# Redesigning a minibinder for bacterial ribonuclease VapC

Target, ribonuclease VapC: MSRAVLDASALLALLNQEVGAEKVAPFLADAAISTVNLAEVVTRLALAGMPESAIREVLNVLPLETVLFDVEQSIEVGLLAPATRPSGLSLGDRVCLVLARRLDATAVTADQAWADIDAGVSVKLIR

Starting binder: DNDKIIEYILAVLDILLDVVDLIMKFKEKNGKLSPKMKKILEELKEAIKKQKKEFKDEDDDEKIYKEFEKLLKFIKKLFKELAEEEKKKKKKK

Co-folded model of the target and the binder:
Amino acid sequence: MSRAVLDASALLALLNQEVGAEKVAPFLADAAISTVNLAEVVTRLALAGMPESAIREVLNVLPLETVLFDVEQSIEVGLLAPATRPSGLSLGDRVCLVLARRLDATAVTADQAWADIDAGVSVKLIR
Amino acid sequence: DNDKIIEYILAVLDILLDVVDLIMKFKEKNGKLSPKMKKILEELKEAIKKQKKEFKDEDDDEKIYKEFEKLLKFIKKLFKELAEEEKKKKKKK
């Protein structure tokens, strides 16, 4: 129950010392992230001006497990849309929820919209 | 150009120091920070701070990269040890 799957907002909060970073750090040693959500993180860091080499070094050192997004996960993400559409969750949000469900882990996010999701996944809001 | 390289190295080290500080703070407040792990994390914090000071005015780029790579390998090894410790705690009998 203490294993976590981070969405992009949670990891960015840690890396940028945003409100809630202190709630992400305890999960870091046993956390996973989908390569789709990792791409979102890298996108935000690059747009903020962080050089490629710095992005690679930070991600290489952190003890995050990166999980490849595959065909079976793609199907599960699509099938989750009816349950999550009323809450406005994006594709990337559903990717994170599917991975958390597959790993029997808590999905960790900064997005309040996840509080109302009935998708069979424990959710931790960091702010 | 090459001054930007030093600036990004320092930014990376700042991020990693902040993460170490948060992990230590959480483990200390929850009584889960063993004396051995506390010593290792304190040594890591001191090593990062020392390298930041040494890099500020260092002009030898090859020396900077060599020391930075050594420090990153040590940090990565420490994070692996922390991750393994957490997984052992989650294995119930």

All structures and effects here come from a predictive model rather than measurement, and real binding may differ.

## Around target P26, A29 and V61

Q: In round 1, binder F68 grazes target E57, while binder F79 rests on target V61 and P63. What do F68→L and F79→M do?

A: The variant is predicted to bind much more weakly, so the start remains the running best. No reliable pose emerges. One or both rings may supply necessary hydrophobic bulk.

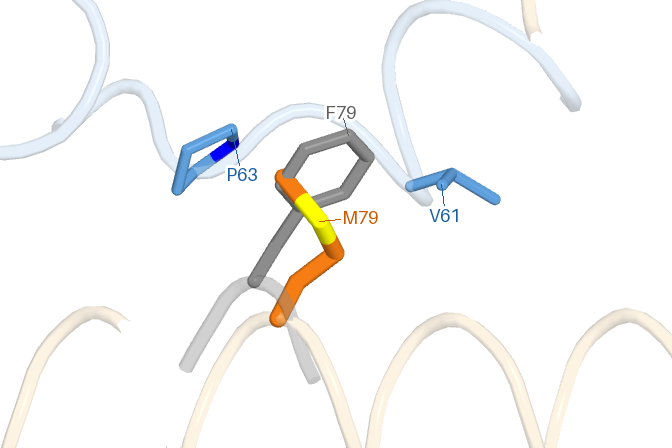
F79→M near target V61 and P63, overlaid on the earlier pose, with the old side chain gray, the new one orange and target residues blue. Dashes in these pictures mark polar contacts in a single prediction; some don't hold up in repeat predictions, and the text doesn't count them.

Q: Round 2 brings F26→T and A83→S, replacing residues that touch target P26 and A29, respectively. What follows?

A: The pair is expected to enhance affinity greatly, giving a new running best. Binder T26 meets target E22 and P26, and binder S83 hydrogen-bonds to target A29's backbone. Binder I23 now reaches target L28, and binder K27 bonds to target P26's backbone. A smaller side chain may let the helix settle, though neither substitution is tested alone.

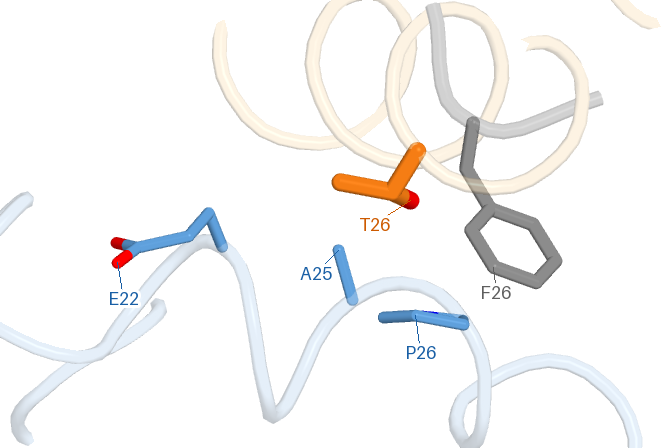
F26→T beside target E22, A25 and P26.

Q: Binder V19 contacts target L14, binder F79 covers target V61, L62 and P63, and binder K87 touches target D30. How does round 3 fare with V19→A, F79→A and K87→E?

A: Predicted binding is far weaker, and the placement becomes uncertain. The alanines probably leave hydrophobic gaps, while the glutamate may repel target D30.

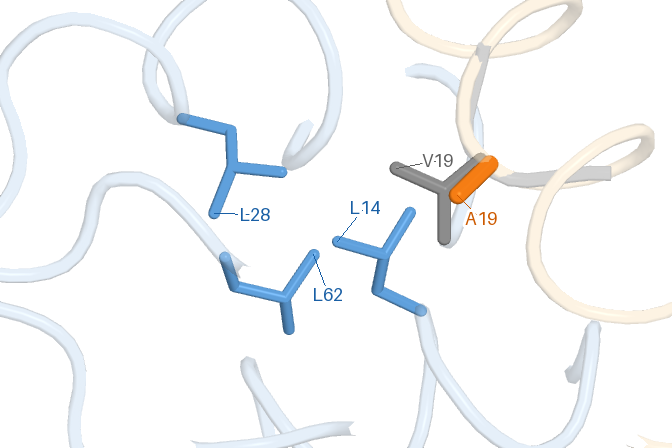
V19→A near target L14, L28 and L62, overlaid on the earlier pose.

Q: Round 4 tries T26→I and E86→M. Binder T26 lies against target E22 and P26, and binder E86 against target A29 and D30. What happens?

A: Expected affinity drops sharply, with no dependable pose. These sites may prefer polar side chains, but either substitution could be responsible.

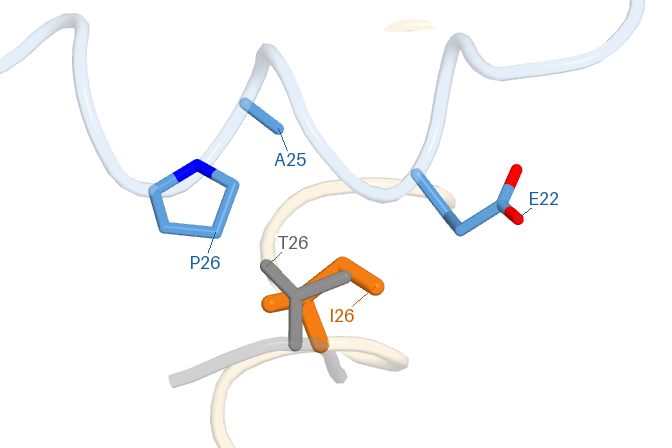
T26→I beside target E22, A25 and P26.

## Along binder helix 1

Q: Binder Y8 leans on target S53 and A54 and hydrogen-bonds to target E57. What does Y8→K do in round 5?

A: This design is predicted to bind much more tightly and becomes the running best, keeping T26 and S83. Binder K8 touches target P51, which hardly explains the gain. A positive charge near acidic target E57 may help, although no salt bridge appears here.

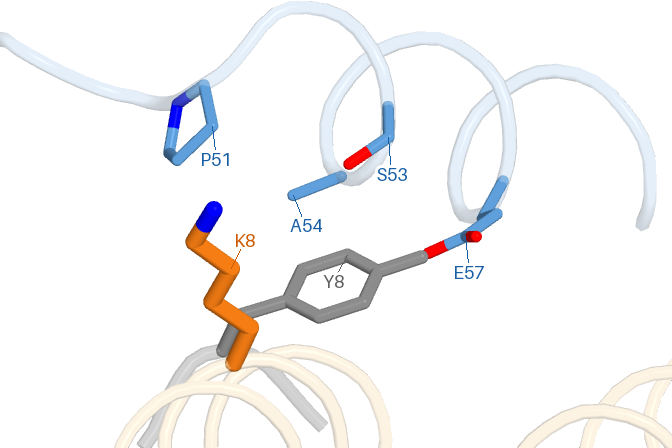
Y8→K among target P51, S53, A54 and E57.

Q: Round 6 combines L22→F with T26→H. Binder L22 sits against target A21, E22 and A25, and binder T26 against target E22 and P26. What results?

A: The pair is expected to reduce affinity greatly, and the model finds no convincing pose. Rings one helical turn apart may crowd this patch.

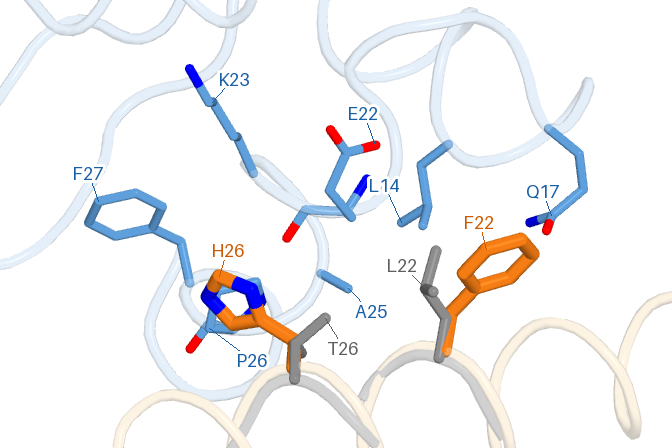
L22→F and T26→H near target E22, A25 and P26, overlaid on the earlier pose.

## Near target P26 and D30

Q: Round 7 makes E42→K, E69→Q and E86→Y. Only binder E86 has steady contacts, with target A29 and D30. How does the variant compare?

A: It is predicted to bind more weakly. Binder Y86 keeps both neighbors and Q69 brushes target E57, but binder F79 loses target V61. That lost packing may contribute.

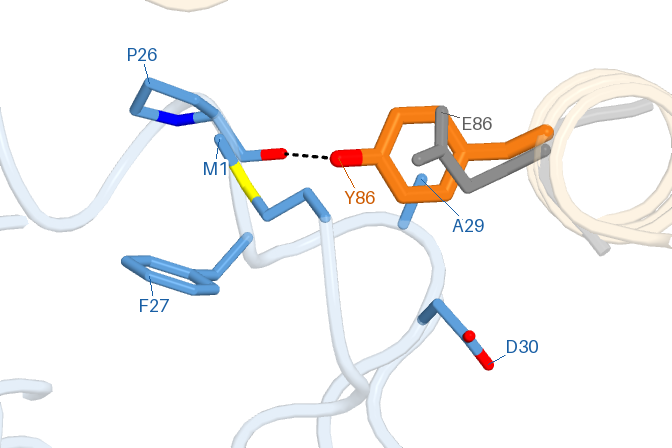
E86→Y near target P26, A29 and D30.

Q: Binder K32, in a loop, has no lasting target contact. What does K32→I do in round 8?

A: Expected affinity is about the same, and the running best stands. Binder I32 only skims target P26 and F27, while binder V12, E86 and K87 each lose a contact. The loop seems peripheral.

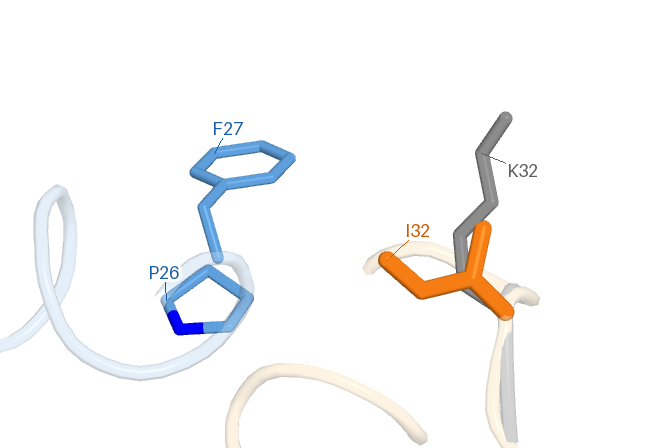
K32→I beside target P26 and F27.

Q: Round 9 tests T26→M, at the contact with target E22 and P26, and E86→N, at the contact with target A29 and D30. What follows?

A: Much weaker binding is predicted, without a trustworthy pose. Methionine may be too long here, or the loss of the binder's glutamate may matter.

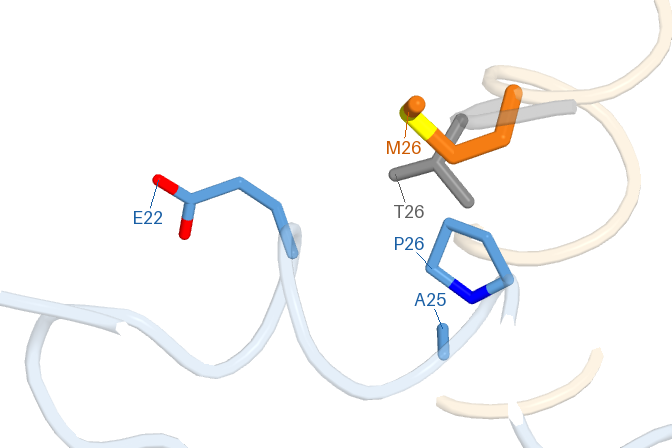
T26→M beside target E22, A25 and P26.

Q: Binder E54 has no steady target partner, whereas binder E86 touches target A29 and D30. What about E54→A with E86→Y in round 10?

A: Together they are expected to reduce affinity substantially. Binder A54 stays out of contact, Y86 retains only target D30, and binder I15 loses target V58, suggesting a looser fit.

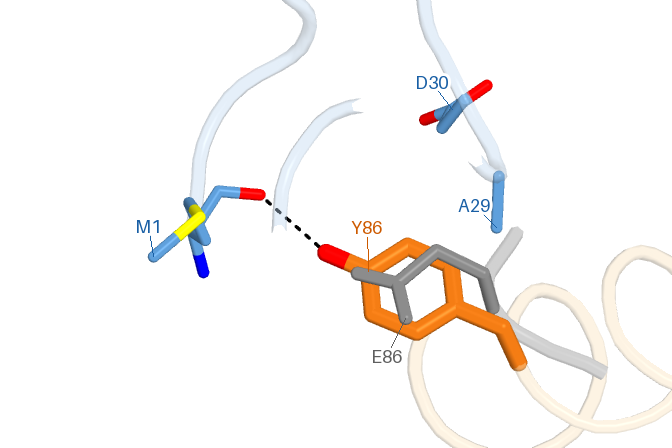
E86→Y near target M1, A29 and D30.

Q: Round 11 makes V19→I, L82→M and K87→R. The old residues touch target L14, A29 and D30, respectively, with binder K87 also near positively charged target R3. What happens?

A: Predicted binding barely changes, and the substitutions are not kept. Those contacts persist, and binder R87 forms a salt bridge with target D30 while staying near R3. Binder K90 bonds to target M1's backbone, but binder K27 loses target P26. Gains and losses may cancel.

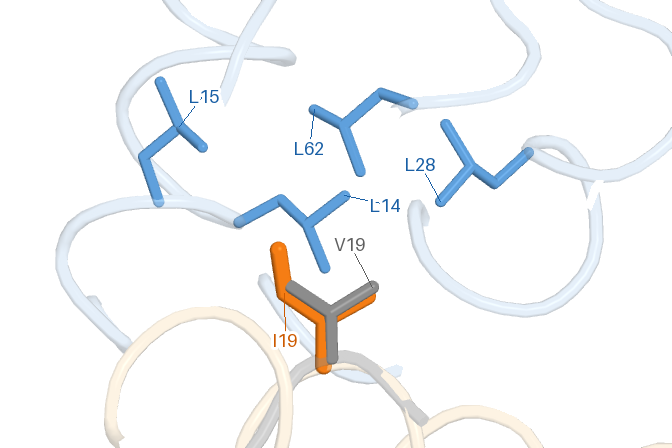
V19→I among target L14, L15, L28 and L62.

Q: In round 12, E86→Y comes alone, replacing the glutamate against target A29 and D30. What is its effect?

A: The variant is predicted to bind far more weakly. Binder Y86 keeps both contacts and hydrogen-bonds to target P26's backbone, and binder K90 bonds to target S2's backbone. However, binder K27 loses its bond to target P26, and binder F79 loses target V61. The new bonds apparently cannot offset what is lost with the glutamate.

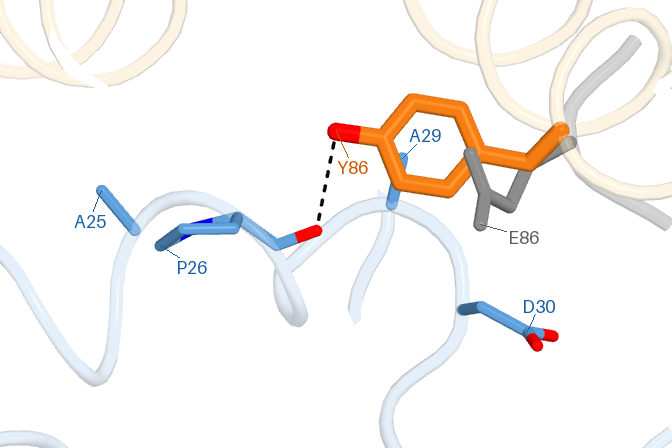
E86→Y near target A25, P26, A29 and D30.

## Across binder helices 1 and 3

Q: Binder L16 contacts target V58 and V61, binder L82 touches target A29, and binder K90 forms a salt bridge with target D30. How does round 13 fare with L16→I, L82→K and K90→F?

A: A large loss of affinity is expected, and no pose is reliable. Removing the salt bridge, charging a hydrophobic site and altering side-chain branching could each contribute.

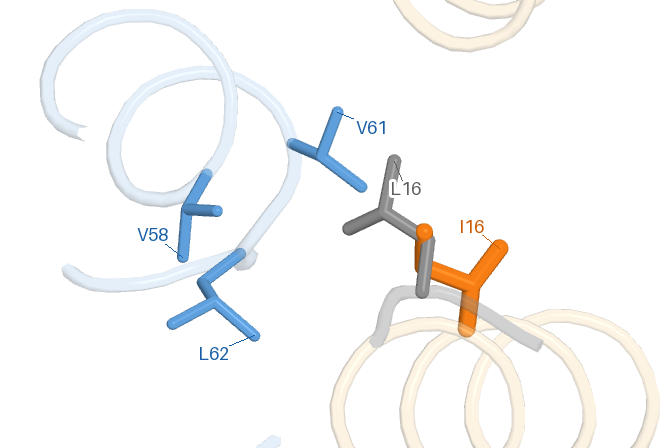
L16→I beside target V58, V61 and L62.

Q: Binder D18 rests against target Q17. What does D18→N do in round 14?

A: Predicted affinity holds roughly steady, so D18 stays. Binder N18 keeps the contact and adds a hydrogen bond to target Q17, perhaps merely replacing a bond to water.

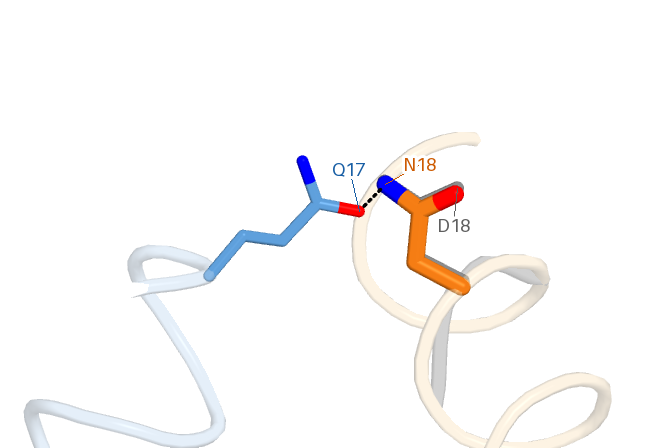
D18→N beside target Q17.

Q: Round 15 brings L16→V, F68→Y and E86→A. Binder L16 touches target V58 and V61, binder F68 touches target E57, and binder E86 touches target A29 and D30. What results?

A: The design is predicted to bind much more weakly. Binder Y68 hydrogen-bonds to target E57 and binder K90 to target M1's backbone, but binder V16 and A86 scarcely reach target V61 and A29. The shortened side chains probably cost too much packing.

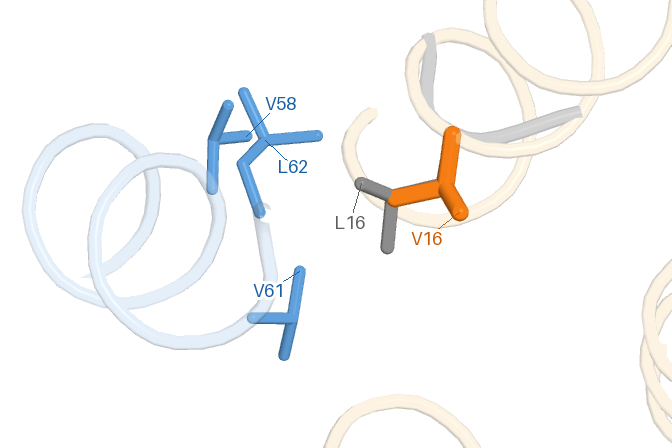
L16→V beside target V58, V61 and L62.

Q: Binder L82 lies against target A29. What follows from L82→D in round 16?

A: This substitution alone is expected to reduce affinity greatly, leaving the pose uncertain. Aspartate likely suits a nonpolar contact poorly, and it may also repel nearby target D30 or destabilize the helix.

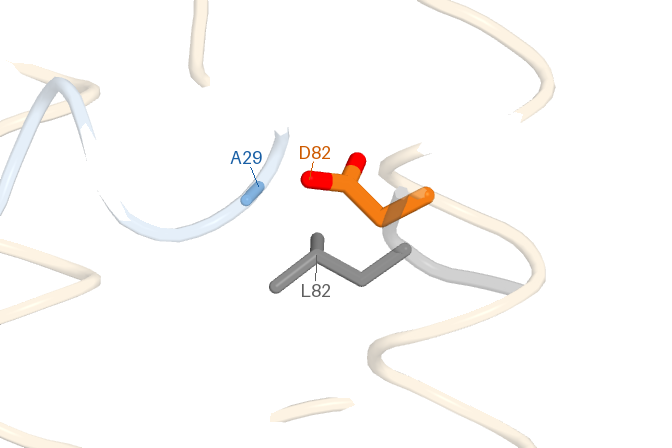
L82→D beside target A29, overlaid on the earlier pose.

Q: Round 17 tries D18→E, Y65→Q and K76→R. Binder D18 touches target Q17, binder Y65 grazes target E57, and binder K76 hydrogen-bonds to target N60 and touches V61. What happens?

A: Far weaker binding is predicted. Binder E18 and R76 retain their packing, but the bond to target N60 disappears and binder Q65 has no steady contact. Binder L22 and K87 also lose target A25 and D30, respectively. The missing bond may matter, but its effect is not isolated.

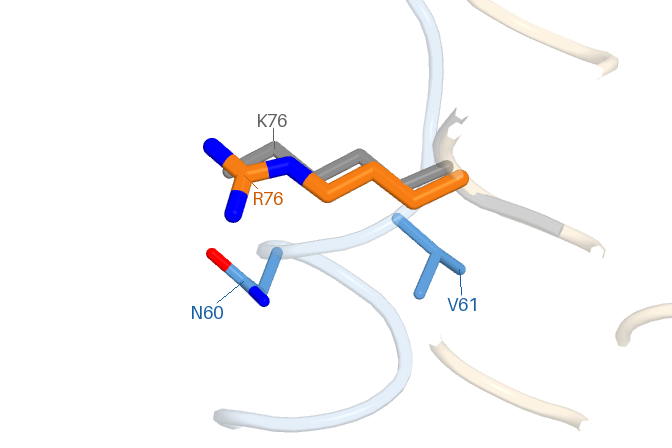
K76→R beside target N60 and V61.

Q: Round 18 makes K27→M, D57→A and F68→Y. Binder K27 touches target P26 and bonds to its backbone, binder D57 has no steady contact, and binder F68 touches target E57. How does it compare?

A: It is predicted to bind more tightly and becomes the running best. Binder M27 still touches target P26, without the bond, and binder A57 remains out of contact. Binder Y68 hydrogen-bonds to target E57, while binder K8 gains a salt bridge to E57, a hydrogen bond to target S53 and contact with A54. This network plausibly helps, though F68→Y also appears in round 15, and no single substitution earns the credit.

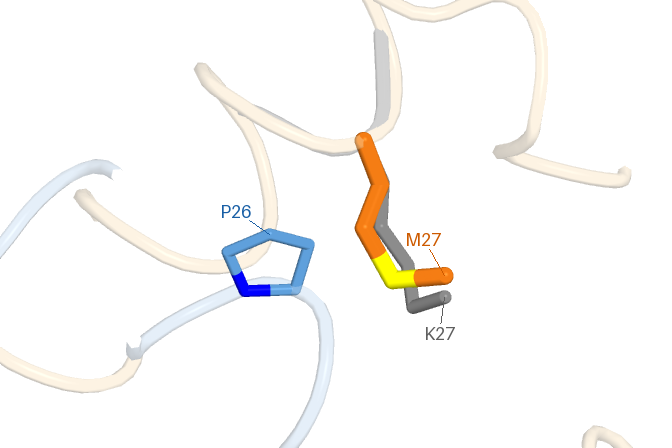
K27→M beside target P26.

## What VapC wants from a binder

The overall best carries Y8→K, F26→T, K27→M, D57→A, F68→Y and A83→S, and is predicted to bind much more tightly than the start.

Final binder: DNDKIIEKILAVLDILLDVVDLIMKTMEKNGKLSPKMKKILEELKEAIKKQKKEFKAEDDDEKIYKEYEKLLKFIKKLFKELSEEEKKKKKKK

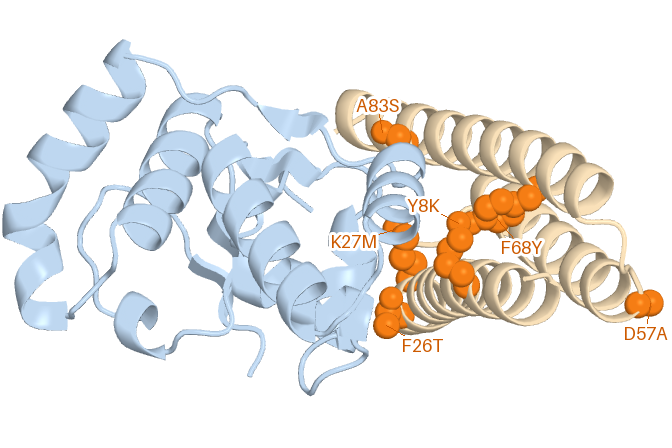
The final complex, with the target pale blue, the binder pale orange and side chains that differ from the start as orange spheres.

The predictions favor a hydrophobic center, with binder V12, I15, L16, L72, I75 and F79 covering target A54, V58, V61, L62 and P63. Binder V19, L22 and I23 extend it over target L14, A25 and L28, and nonpolar binder L82 meets target A29.

Around this center, the favored design pairs binder K8 and Y68 with target E57, binder K76 with target N60, and binder K87 and K90 with target D30. Small polar side chains appear to suit binder positions 26 and 83.

The predictions argue most directly against aspartate at binder position 82 and tyrosine at 86, where every variant lacking glutamate fares worse. Combined substitutions also caution against shrinking L16, V19 or F79, or enlarging T26. An extra hydrogen bond alone does not ensure tighter predicted binding.